# Designing a minibinder against a Saprospiraceae C40 family peptidase

The target is a C40 family peptidase from a Saprospiraceae bacterium.

Target sequence: MLRKITIPLVNIRKEPSHKSELISQLLFGECFSVIQQQEEWIFILSNSDGYKGWIENRMDIFVESEVLIKSKIITSFLATVQGSLNHQIKIPIGSLVDDSRYKISSGQYAEVLQIADAIDCIAEQLDGSPYLWGGRTGFGIDCSGLSQLVYRFMGINLPRDADLQCQQGLDLFFGQQEEGDLLFYENSQGRIIHVAIVMNKERAIHASGFVRVDRYDEKGIYNETLKKYTHKFAFAKKIIEPG

Starting binder, 75 residues: LRDFFRERFDDEEDFDAFFEFVDEEYASFVGDFDEDQYASFAYALFYREKRAEGFDDRAYQGDLQVDFLQFLNNR

The predicted pose of the binder on its target:
Amino acid sequence: MLRKITIPLVNIRKEPSHKSELISQLLFGECFSVIQQQEEWIFILSNSDGYKGWIENRMDIFVESEVLIKSKIITSFLATVQGSLNHQIKIPIGSLVDDSRYKISSGQYAEVLQIADAIDCIAEQLDGSPYLWGGRTGFGIDCSGLSQLVYRFMGINLPRDADLQCQQGLDLFFGQQEEGDLLFYENSQGRIIHVAIVMNKERAIHASGFVRVDRYDEKGIYNETLKKYTHKFAFAKKIIEPG
Amino acid sequence: LRDFFRERFDDEEDFDAFFEFVDEEYASFVGDFDEDQYASFAYALFYREKRAEGFDDRAYQGDLQVDFLQFLNNR
């Protein structure tokens, strides 16, 4: 049985505690199934990315859902939807809206965007937004949450974490990357810890401190404000195959 | 956090109104409290208001970002 979120945002925690690490979030209109239930917490499986974690056991945050309906995706920083009692709800970028239950009264949305439009949209709407570990909205987003959002706009559900995203798609030699391809970055132990989205041969958008556009080359991401490389390049991946 | 933003308002009434707005929006959006998430939320709202006022000075944006990161690192 799938449950669909009807509030703007639900935090997913590593442990069943409000003091536990924020590891991800569920956005308005996203579905989950219950793996384990405690009195105050439920352990869930997110339908869109397969991610698992703990959310509060609350009756007022979801409806039962039996049918996967093609939804409109919110592409503006915020949107407003109107439900059955004409109550208005502000919902974040990336939210999924079922036309049979909600009317979008303000904001921008799409069913699917082409690669260039998705990247332009993210750059316009989220440039300068703060970084937040586990975040998936313009109020706070992490590197792999940003790539998830870009790819959601294109109708593709990426895994939640960068080290899982790097296992998707086709290998690229450096120099073959094109707009929309993913760039992965490693720590000193060779583990993947960061992801960026290619805008062109010289620029990529990513979340590091803030959502920002930086230069990149075969060595890594170069932050011109700090005048140094901030991330060590590992490899690139093509998620969407050319036509 | 409030001290970080106090310097960025000339008028105490505007400062108080800003945090009333942040508290209302945060409560309607997120059902539980997280200090880092709240700080991020307040920053995002502040930044969006400045952009909406037509303020797009890249030097100011860079300074604000540096100051906020220093604030986060020092708390």

The structures and every effect on binding described here come from a structure prediction model, not from laboratory measurement.

## Glu25→Tyr + Phe33→Leu + Gln37→Asp + Leu45→Ile

Binding-wise, this mutant was predicted to be severely impaired relative to the current lead, the starting design, which therefore stayed in place. In the lead, Glu25 on helix 2 formed a salt bridge with the target's Lys90. On helix 3, Gln37 hydrogen-bonded to target Asn11 and lay against Leu132, while Leu45 rested on Phe139. All of these contacts vanished as the binder took up a different pose. Tyr25 cannot supply the negative charge that paired with Lys90, which may be part of the reason.

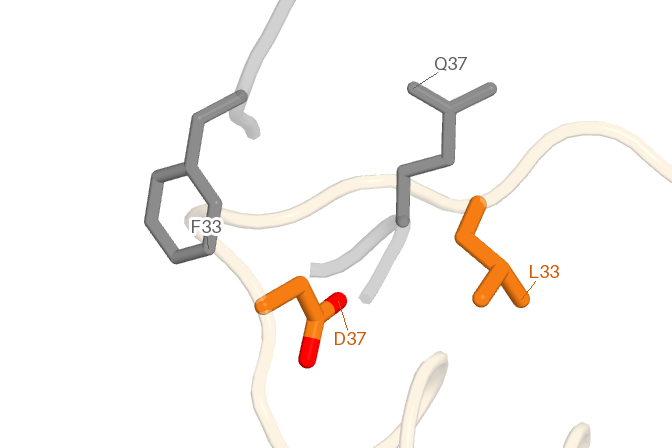
Close-up of Gln37→Asp and Phe33→Leu, old side chains gray and new ones orange, with the old binder laid onto the new pose; no target residue is close enough to be drawn. The close-ups each come from a single predicted structure, whose polar contacts are dashed; the text goes by what most predictions agree on, which may be fewer bonds.

## Phe29→Ile + Gln37→Ala + Ala44→Ser + Gln65→Leu

These mutations on the target: probable impairment, and a large one, so the starting design remained the lead. Phe29, on helix 2, had sat among the target's Pro8, Leu78, Lys90, Ile91, Pro92 and Phe139. Ile29 reached none of them in the shifted pose. Ala37 also lost its target contacts, and Ser44 kept only a slight touch on Pro130 and Gly138. Leu65, on helix 4, exchanged Phe210 for Leu9 and Phe139. Isoleucine is smaller than phenylalanine and not aromatic, so it may fill that broad, largely nonpolar site poorly.

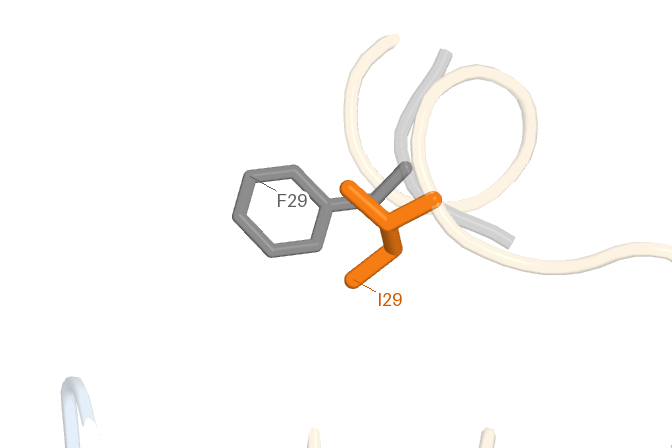
Close-up of Phe29→Ile, with the old binder laid onto the new pose; no target residue is close enough to be drawn.

## Ser40→Ile + Tyr43→Leu + Arg48→Val + Arg58→Glu

Introducing these four mutations into the binder was predicted to lower its affinity for the target by a wide margin, and the lead did not change. The model gave no pose reliable enough to read new contacts from. The old ones show what was at stake: Ser40 and Tyr43 against target Pro130, Tyr43 also against Phe210, Arg48 against Phe77, and Arg58 in a salt bridge with Asp127. Glu58 would place a negative charge near that aspartate, a likely source of repulsion.

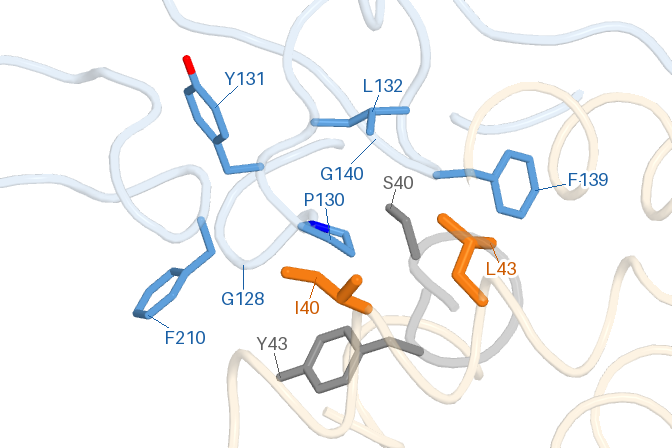
Close-up of Ser40→Ile and Tyr43→Leu with target residues Gly128, Pro130, Tyr131, Leu132, Phe139, Gly140 and Phe210.

## Phe33→Glu + Gln37→Ala + Ala44→Arg + Arg51→Glu

This was probably a worse binder, by a plain margin in the model's estimate, so the starting design was kept. Ala44 had fitted against the target's Pro130 and Phe139. Arg44 instead contacted Phe77, Ser129 and Pro130 in an altered pose. Ala37 lost the contacts with Asn11 and Leu132, and Glu51 gave up a hydrogen bond to the backbone of Glu124 and met Gly209. A long, charged side chain may be hard to accommodate where small alanine sat, though the other three mutations could share the blame.

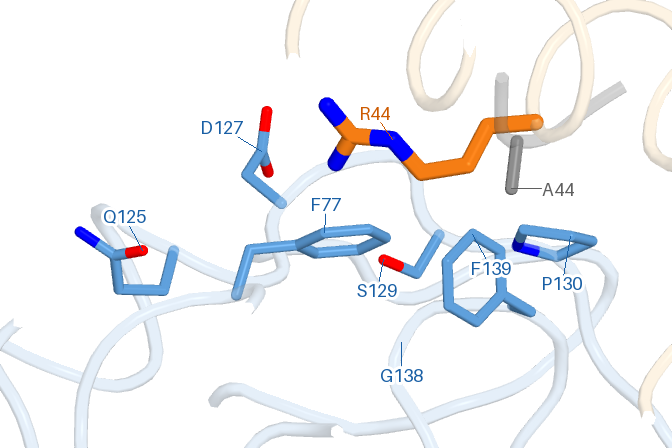
Close-up of Ala44→Arg with target residues Phe77, Gln125, Asp127, Ser129, Pro130, Gly138 and Phe139.

## Gly31→Trp + Ala44→Gln + Gln61→Lys + Gln65→Leu

Should the binder carry this set, its affinity for the target would be expected to fall sharply; the lead stood. Yet the modelled contacts looked richer. Trp31, in a loop, reached the target's Ile7, Arg58, Asp60 and Ile61. Gln44 added hydrogen bonds to Ser129 and the backbone of Gly138, Lys61 formed a salt bridge with Asp127, and Leu65 kept Phe210. Against that, Phe29 lost Ile91 and Tyr47 lost Gly128. This tally does not explain so large a drop.

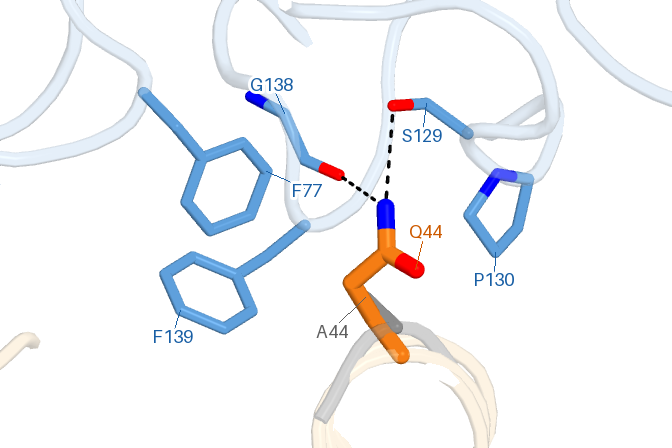
Close-up of Ala44→Gln with target residues Phe77, Ser129, Pro130, Gly138 and Phe139.

## Val66→Ser

It was Val66→Ser alone that was evaluated here, and the resulting binder was predicted to be tighter than the current lead. It became the new lead, so Ser66 was carried forward. Position 66 lies on helix 4 and had no steady contact with the target either before or after the change. The mutation swaps a nonpolar side chain for a small polar one, but the contacts offer no explanation for the gain.

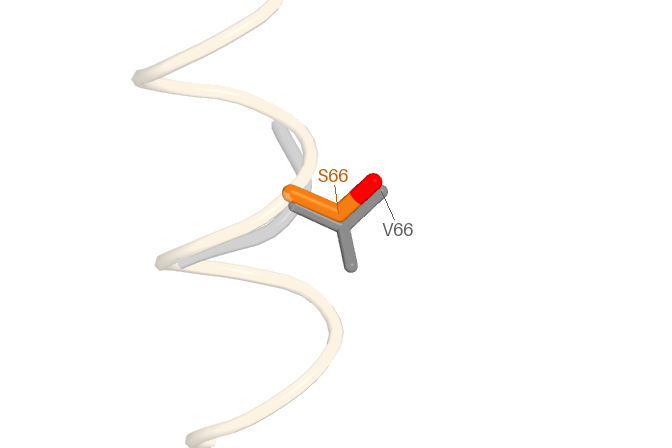
Close-up of Val66→Ser; no target residue is close enough to be drawn.

## Gln37→Phe + Glu53→Lys + Ala59→Glu + Gln65→Arg

Binding-wise, this mutant was predicted to be plainly impaired, and the Ser66 design remained the lead. Phe37 gave up the hydrogen bond to target Asn11 but gathered Leu9, Leu132 and Phe139 around it. Arg65 left Phe210 for Pro130 and the backbone of Tyr131. Positions 53 and 59 touched nothing on the target in either version. With contacts both won and lost, the model does not show which mutation did the harm.

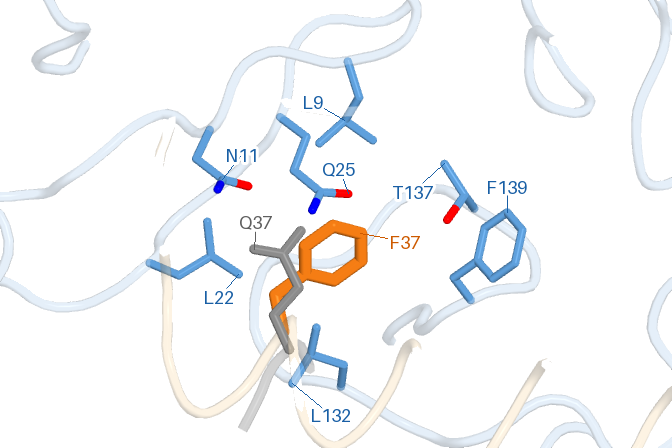
Close-up of Gln37→Phe with target residues Leu9, Asn11, Leu22, Gln25, Leu132, Thr137 and Phe139.

## Phe21→Glu

Phe21→Glu on the target: probable impairment, and a large one from a single mutation. The lead was unchanged. Phe21 is on helix 2 and made no steady contact with the target, nor did Glu21, yet the whole pose moved. The likeliest inference is an indirect effect: replacing a nonpolar aromatic side chain with a charged one may disturb the binder itself.

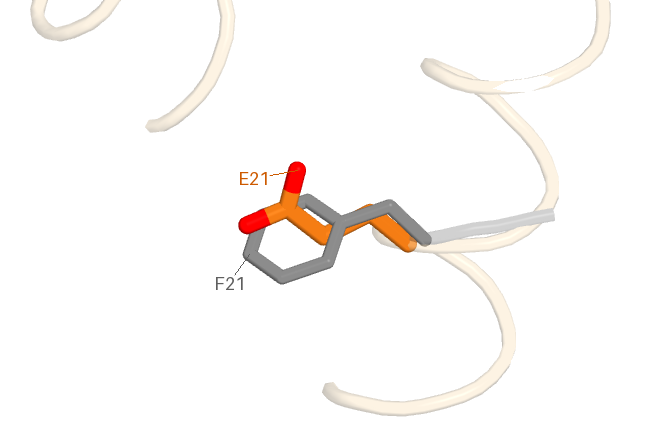
Close-up of Phe21→Glu, with the old binder laid onto the new pose; no target residue is close enough to be drawn.

## Phe33→Tyr + Asp34→Gly + Phe41→Arg + Arg51→His

Introducing this group into the binder was predicted to lower its affinity for the target greatly, leaving the lead as it was. Asp34, in a loop, had formed a salt bridge with the target's Arg13, and Phe41, on helix 3, had lain against Phe139. In the new pose Gly34 made no contact and Arg41 only grazed Asp127. His51 also lost the hydrogen bonds to the backbone of Glu124 and Asp127. Glycine has no charge to offer Arg13, which probably contributed.

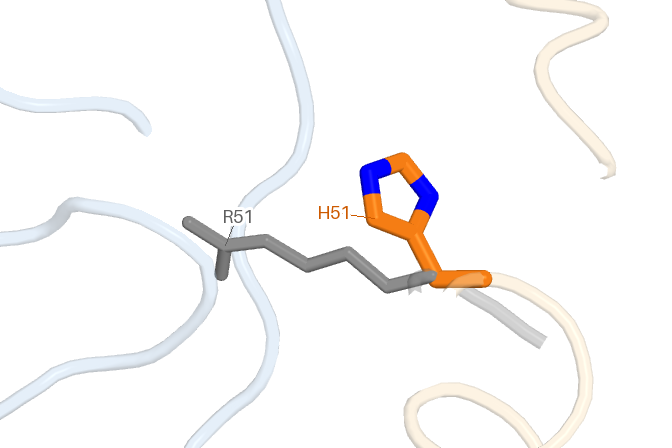
Close-up of Arg51→His, with the old binder laid onto the new pose; no target residue is close enough to be drawn.

## Tyr43→His + Ala44→Val + Arg48→Asp + Leu69→Phe

This was probably a much worse binder in the model's view, and the lead held. No trustworthy pose emerged, so the fate of the individual contacts is unknown. In the lead, Tyr43 and Ala44 met target Pro130, Arg48 lay along Phe77 and hydrogen-bonded to the backbone of Gln125, and Leu69, on helix 4, rested on Phe210. Arg48→Asp reverses a charge and shortens the side chain, a plausible but unisolated cause.

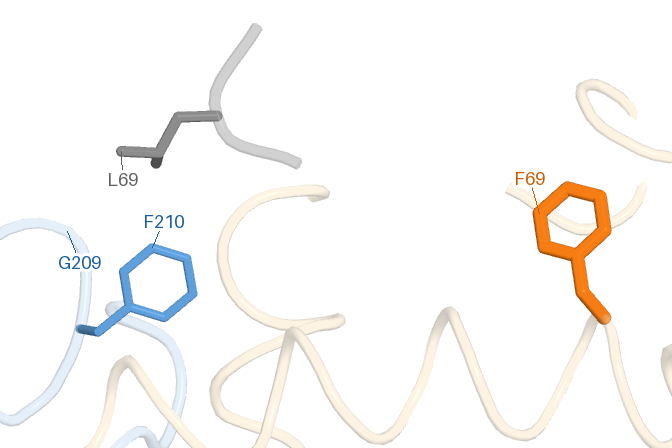
Close-up of Leu69→Phe, with the variant laid onto the earlier design's pose, and target residues Gly209 and Phe210.

## Gln37→Leu

Should the binder carry Gln37→Leu alone, its affinity for the target would be expected to hold steady. The mutation was not carried forward. Leu37 lost the hydrogen bond to target Asn11 but stayed against Leu132, a sensible partner for a nonpolar side chain. Elsewhere Arg51 gained a salt bridge with Asp127, while Tyr43 and Gln65 drew away from Phe210. The polar contact with Asn11 therefore seems dispensable.

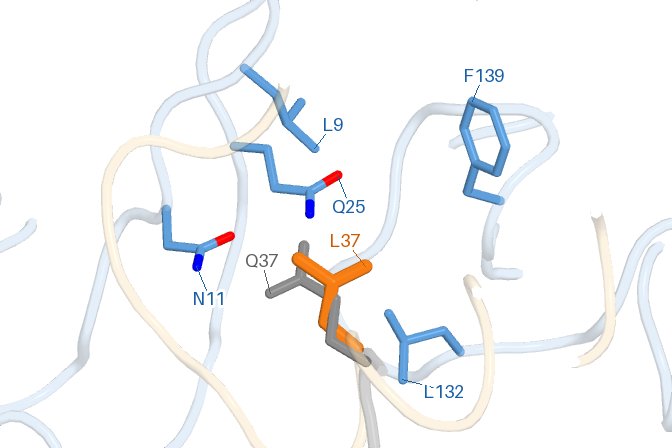
Close-up of Gln37→Leu with target residues Leu9, Asn11, Gln25, Leu132 and Phe139.

## Phe29→Trp + Gly31→Leu + Phe41→Ala + Leu45→Glu

It was this foursome that was evaluated next, and the resulting binder was predicted to be far looser than the current lead, which stayed. Trp29 kept only a faint touch on the target's Phe139, where Phe29 had also reached Pro8, Leu9, Leu78, Lys90, Ile91 and Pro92. Ala41 and Glu45 lost Phe139 as the pose changed. A negative charge at position 45 probably suits that aromatic neighbor less well than leucine did.

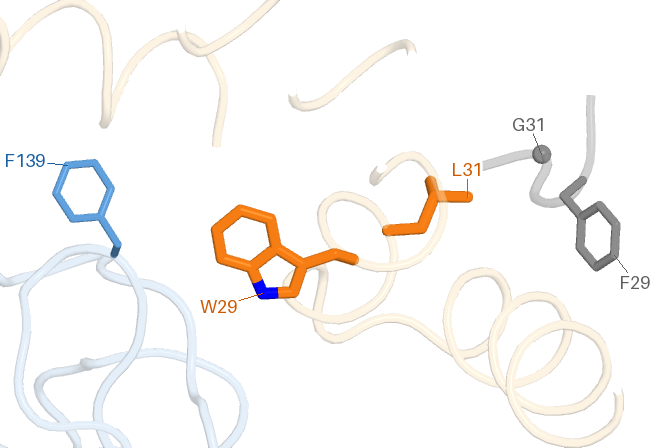
Close-up of Phe29→Trp and Gly31→Leu, with the old binder laid onto the new pose, and target residue Phe139.

## Gln37→Leu + Ser40→Ala + Glu49→Gln + Arg51→Lys

Binding-wise, this mutant was predicted to be improved, and all four mutations joined Ser66 in the new lead. Leu37 again traded target Asn11 for contact with Leu132 alone. Ala40 stayed against Pro130 without the hydrogen bond to the backbone of Phe139. Lys51 lost its contacts, and position 49 had none to lose. In the loop, Val30 now met Leu9 and Asp34 lay closer against Arg13. Since Gln37→Leu alone had been neutral, the gain seems to need something more from the set, but which part is unresolved.

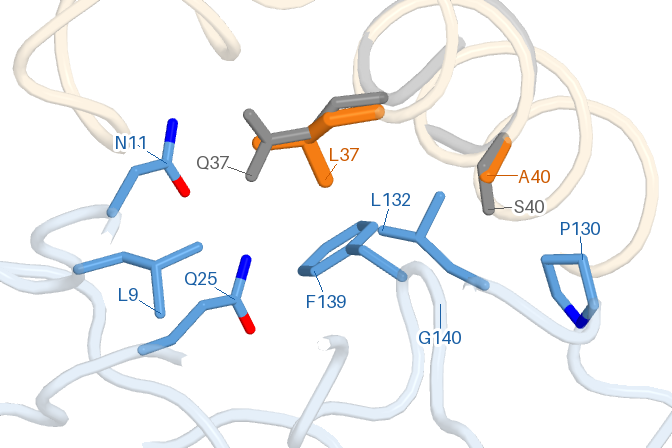
Close-up of Gln37→Leu and Ser40→Ala with target residues Leu9, Asn11, Gln25, Pro130, Leu132, Phe139 and Gly140.

## Leu69→Phe

Leu69→Phe on the target: probable impairment, of plain size, with the lead retained. Tested alone this time, Phe69 lost the contact that Leu69 had made with target Phe210, and Val30 came away from Leu9. Both side chains are nonpolar, so the larger aromatic ring may simply fit less well here.

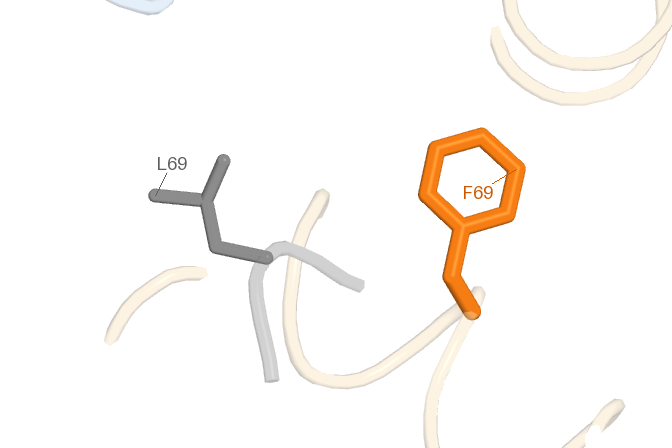
Close-up of Leu69→Phe, with the old binder laid onto the new pose; no target residue is close enough to be drawn.

## Phe29→Glu + Asp32→Ala + Phe33→Trp + Gln65→Asn

Introducing these mutations into the binder was predicted to lower its affinity for the target drastically, and the lead was untouched. The model offered no dependable pose. Before the change, Phe29 occupied its mostly nonpolar site, and Asp32, in the loop, paired with target Arg13 while hydrogen-bonding to Asn11. Ala32 cannot provide that negative charge, a likely part of the loss.

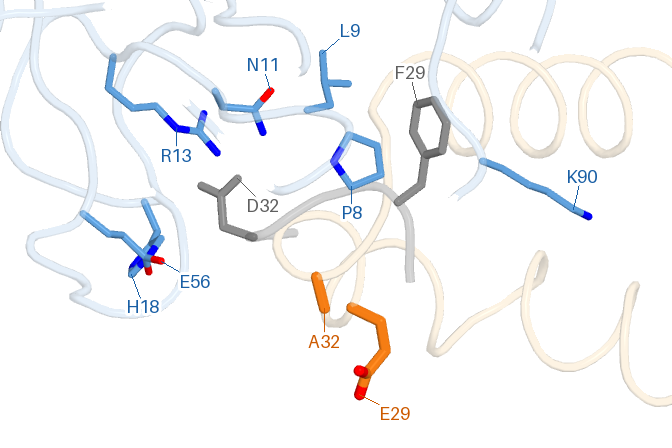
Close-up of Phe29→Glu and Asp32→Ala, with the variant laid onto the earlier design's pose, and target residues Pro8, Leu9, Asn11, Arg13, His18, Glu56 and Lys90.

## Arg48→Glu

This was probably a much worse binder, by the model's reckoning, and the lead kept its arginine. Arg48, on helix 3, had lain against target Phe77; with Glu48 the model reached no confident pose. As a lone mutation, it ties the large loss to this position. Reversing the charge is the likeliest reason, although the side chain is also shorter.

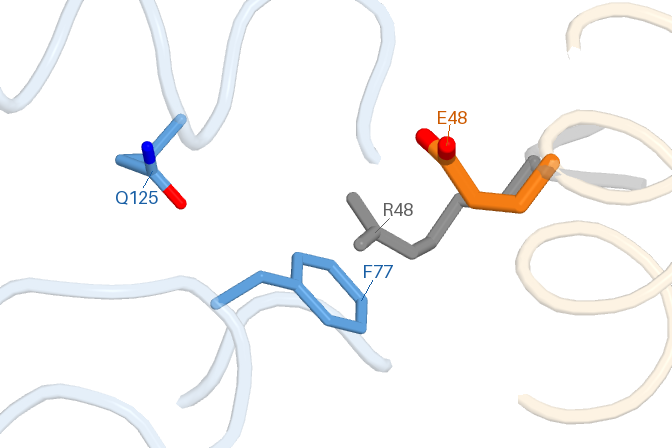
Close-up of Arg48→Glu, with the variant laid onto the earlier design's pose, and target residues Phe77 and Gln125.

## Glu25→Gln + Asp32→Glu + Phe33→Ala + Leu37→Gly

Should the binder carry this set, its affinity for the target would be expected to fall plainly; the lead was not replaced. Glu32 kept the contacts with target Asn11, Arg13 and His18 but brought its charge close to the target's Glu56. Ala33 preserved the backbone hydrogen bond to Arg13. Gln25 and Gly37 kept only traces of contact with Lys90 and Leu132, and the loop lost its pairing with Leu9. Uncharged Gln25 cannot form the salt bridge to Lys90, one probable contributor.

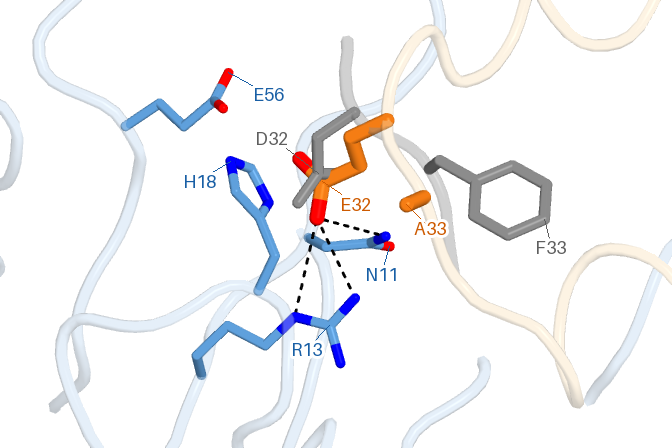
Close-up of Asp32→Glu and Phe33→Ala with target residues Asn11, Arg13, His18 and Glu56.

## The final design

The best design carries Gln37→Leu, Ser40→Ala, Glu49→Gln, Arg51→Lys and Val66→Ser, and is predicted to bind far better than the starting one.

Final binder sequence: LRDFFRERFDDEEDFDAFFEFVDEEYASFVGDFDEDLYAAFAYALFYRQKKAEGFDDRAYQGDLQSDFLQFLNNR

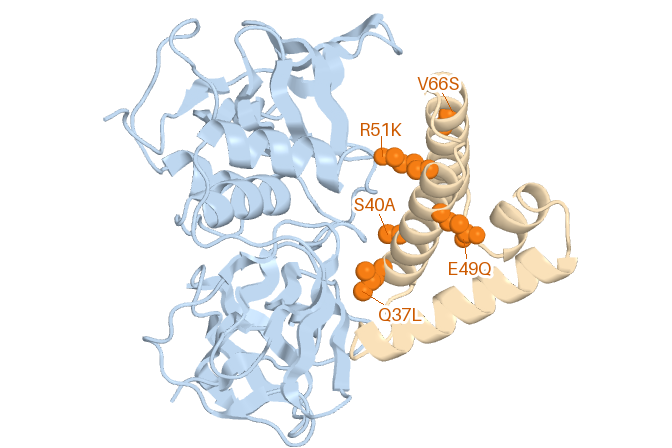
The whole final complex, target pale blue and binder pale orange, with the side chains that differ from the start as orange spheres.

## What this target wants from a binder

The predictions favor a nonpolar core flanked by charges. Phe29 serves the site around the target's Pro8, Leu78, Ile91 and Pro92; isoleucine, tryptophan and glutamate all appeared in losing sets, though never alone. Helix 3 should keep Phe41 and Leu45 against Phe139, and small Ala44 between Pro130 and Phe139. Leucine is accepted at 37, beside Leu132, and alanine at 40.

Negative charges belong at Glu25, facing Lys90, and at Asp32 and Asp34, facing Arg13; the evidence comes from grouped mutations. Arg48, beside Phe77, has firmer support, since glutamate there was predicted to be very costly by itself. Leu69 is likewise preferred over phenylalanine against Phe210.

Contacts are not the whole story. Phe21 touches nothing on the target, yet the predictions speak strongly against glutamate there, while Val66→Ser helped without any contact. Adding contacts, as the set with Trp31 did, is no guarantee of a better predicted binder.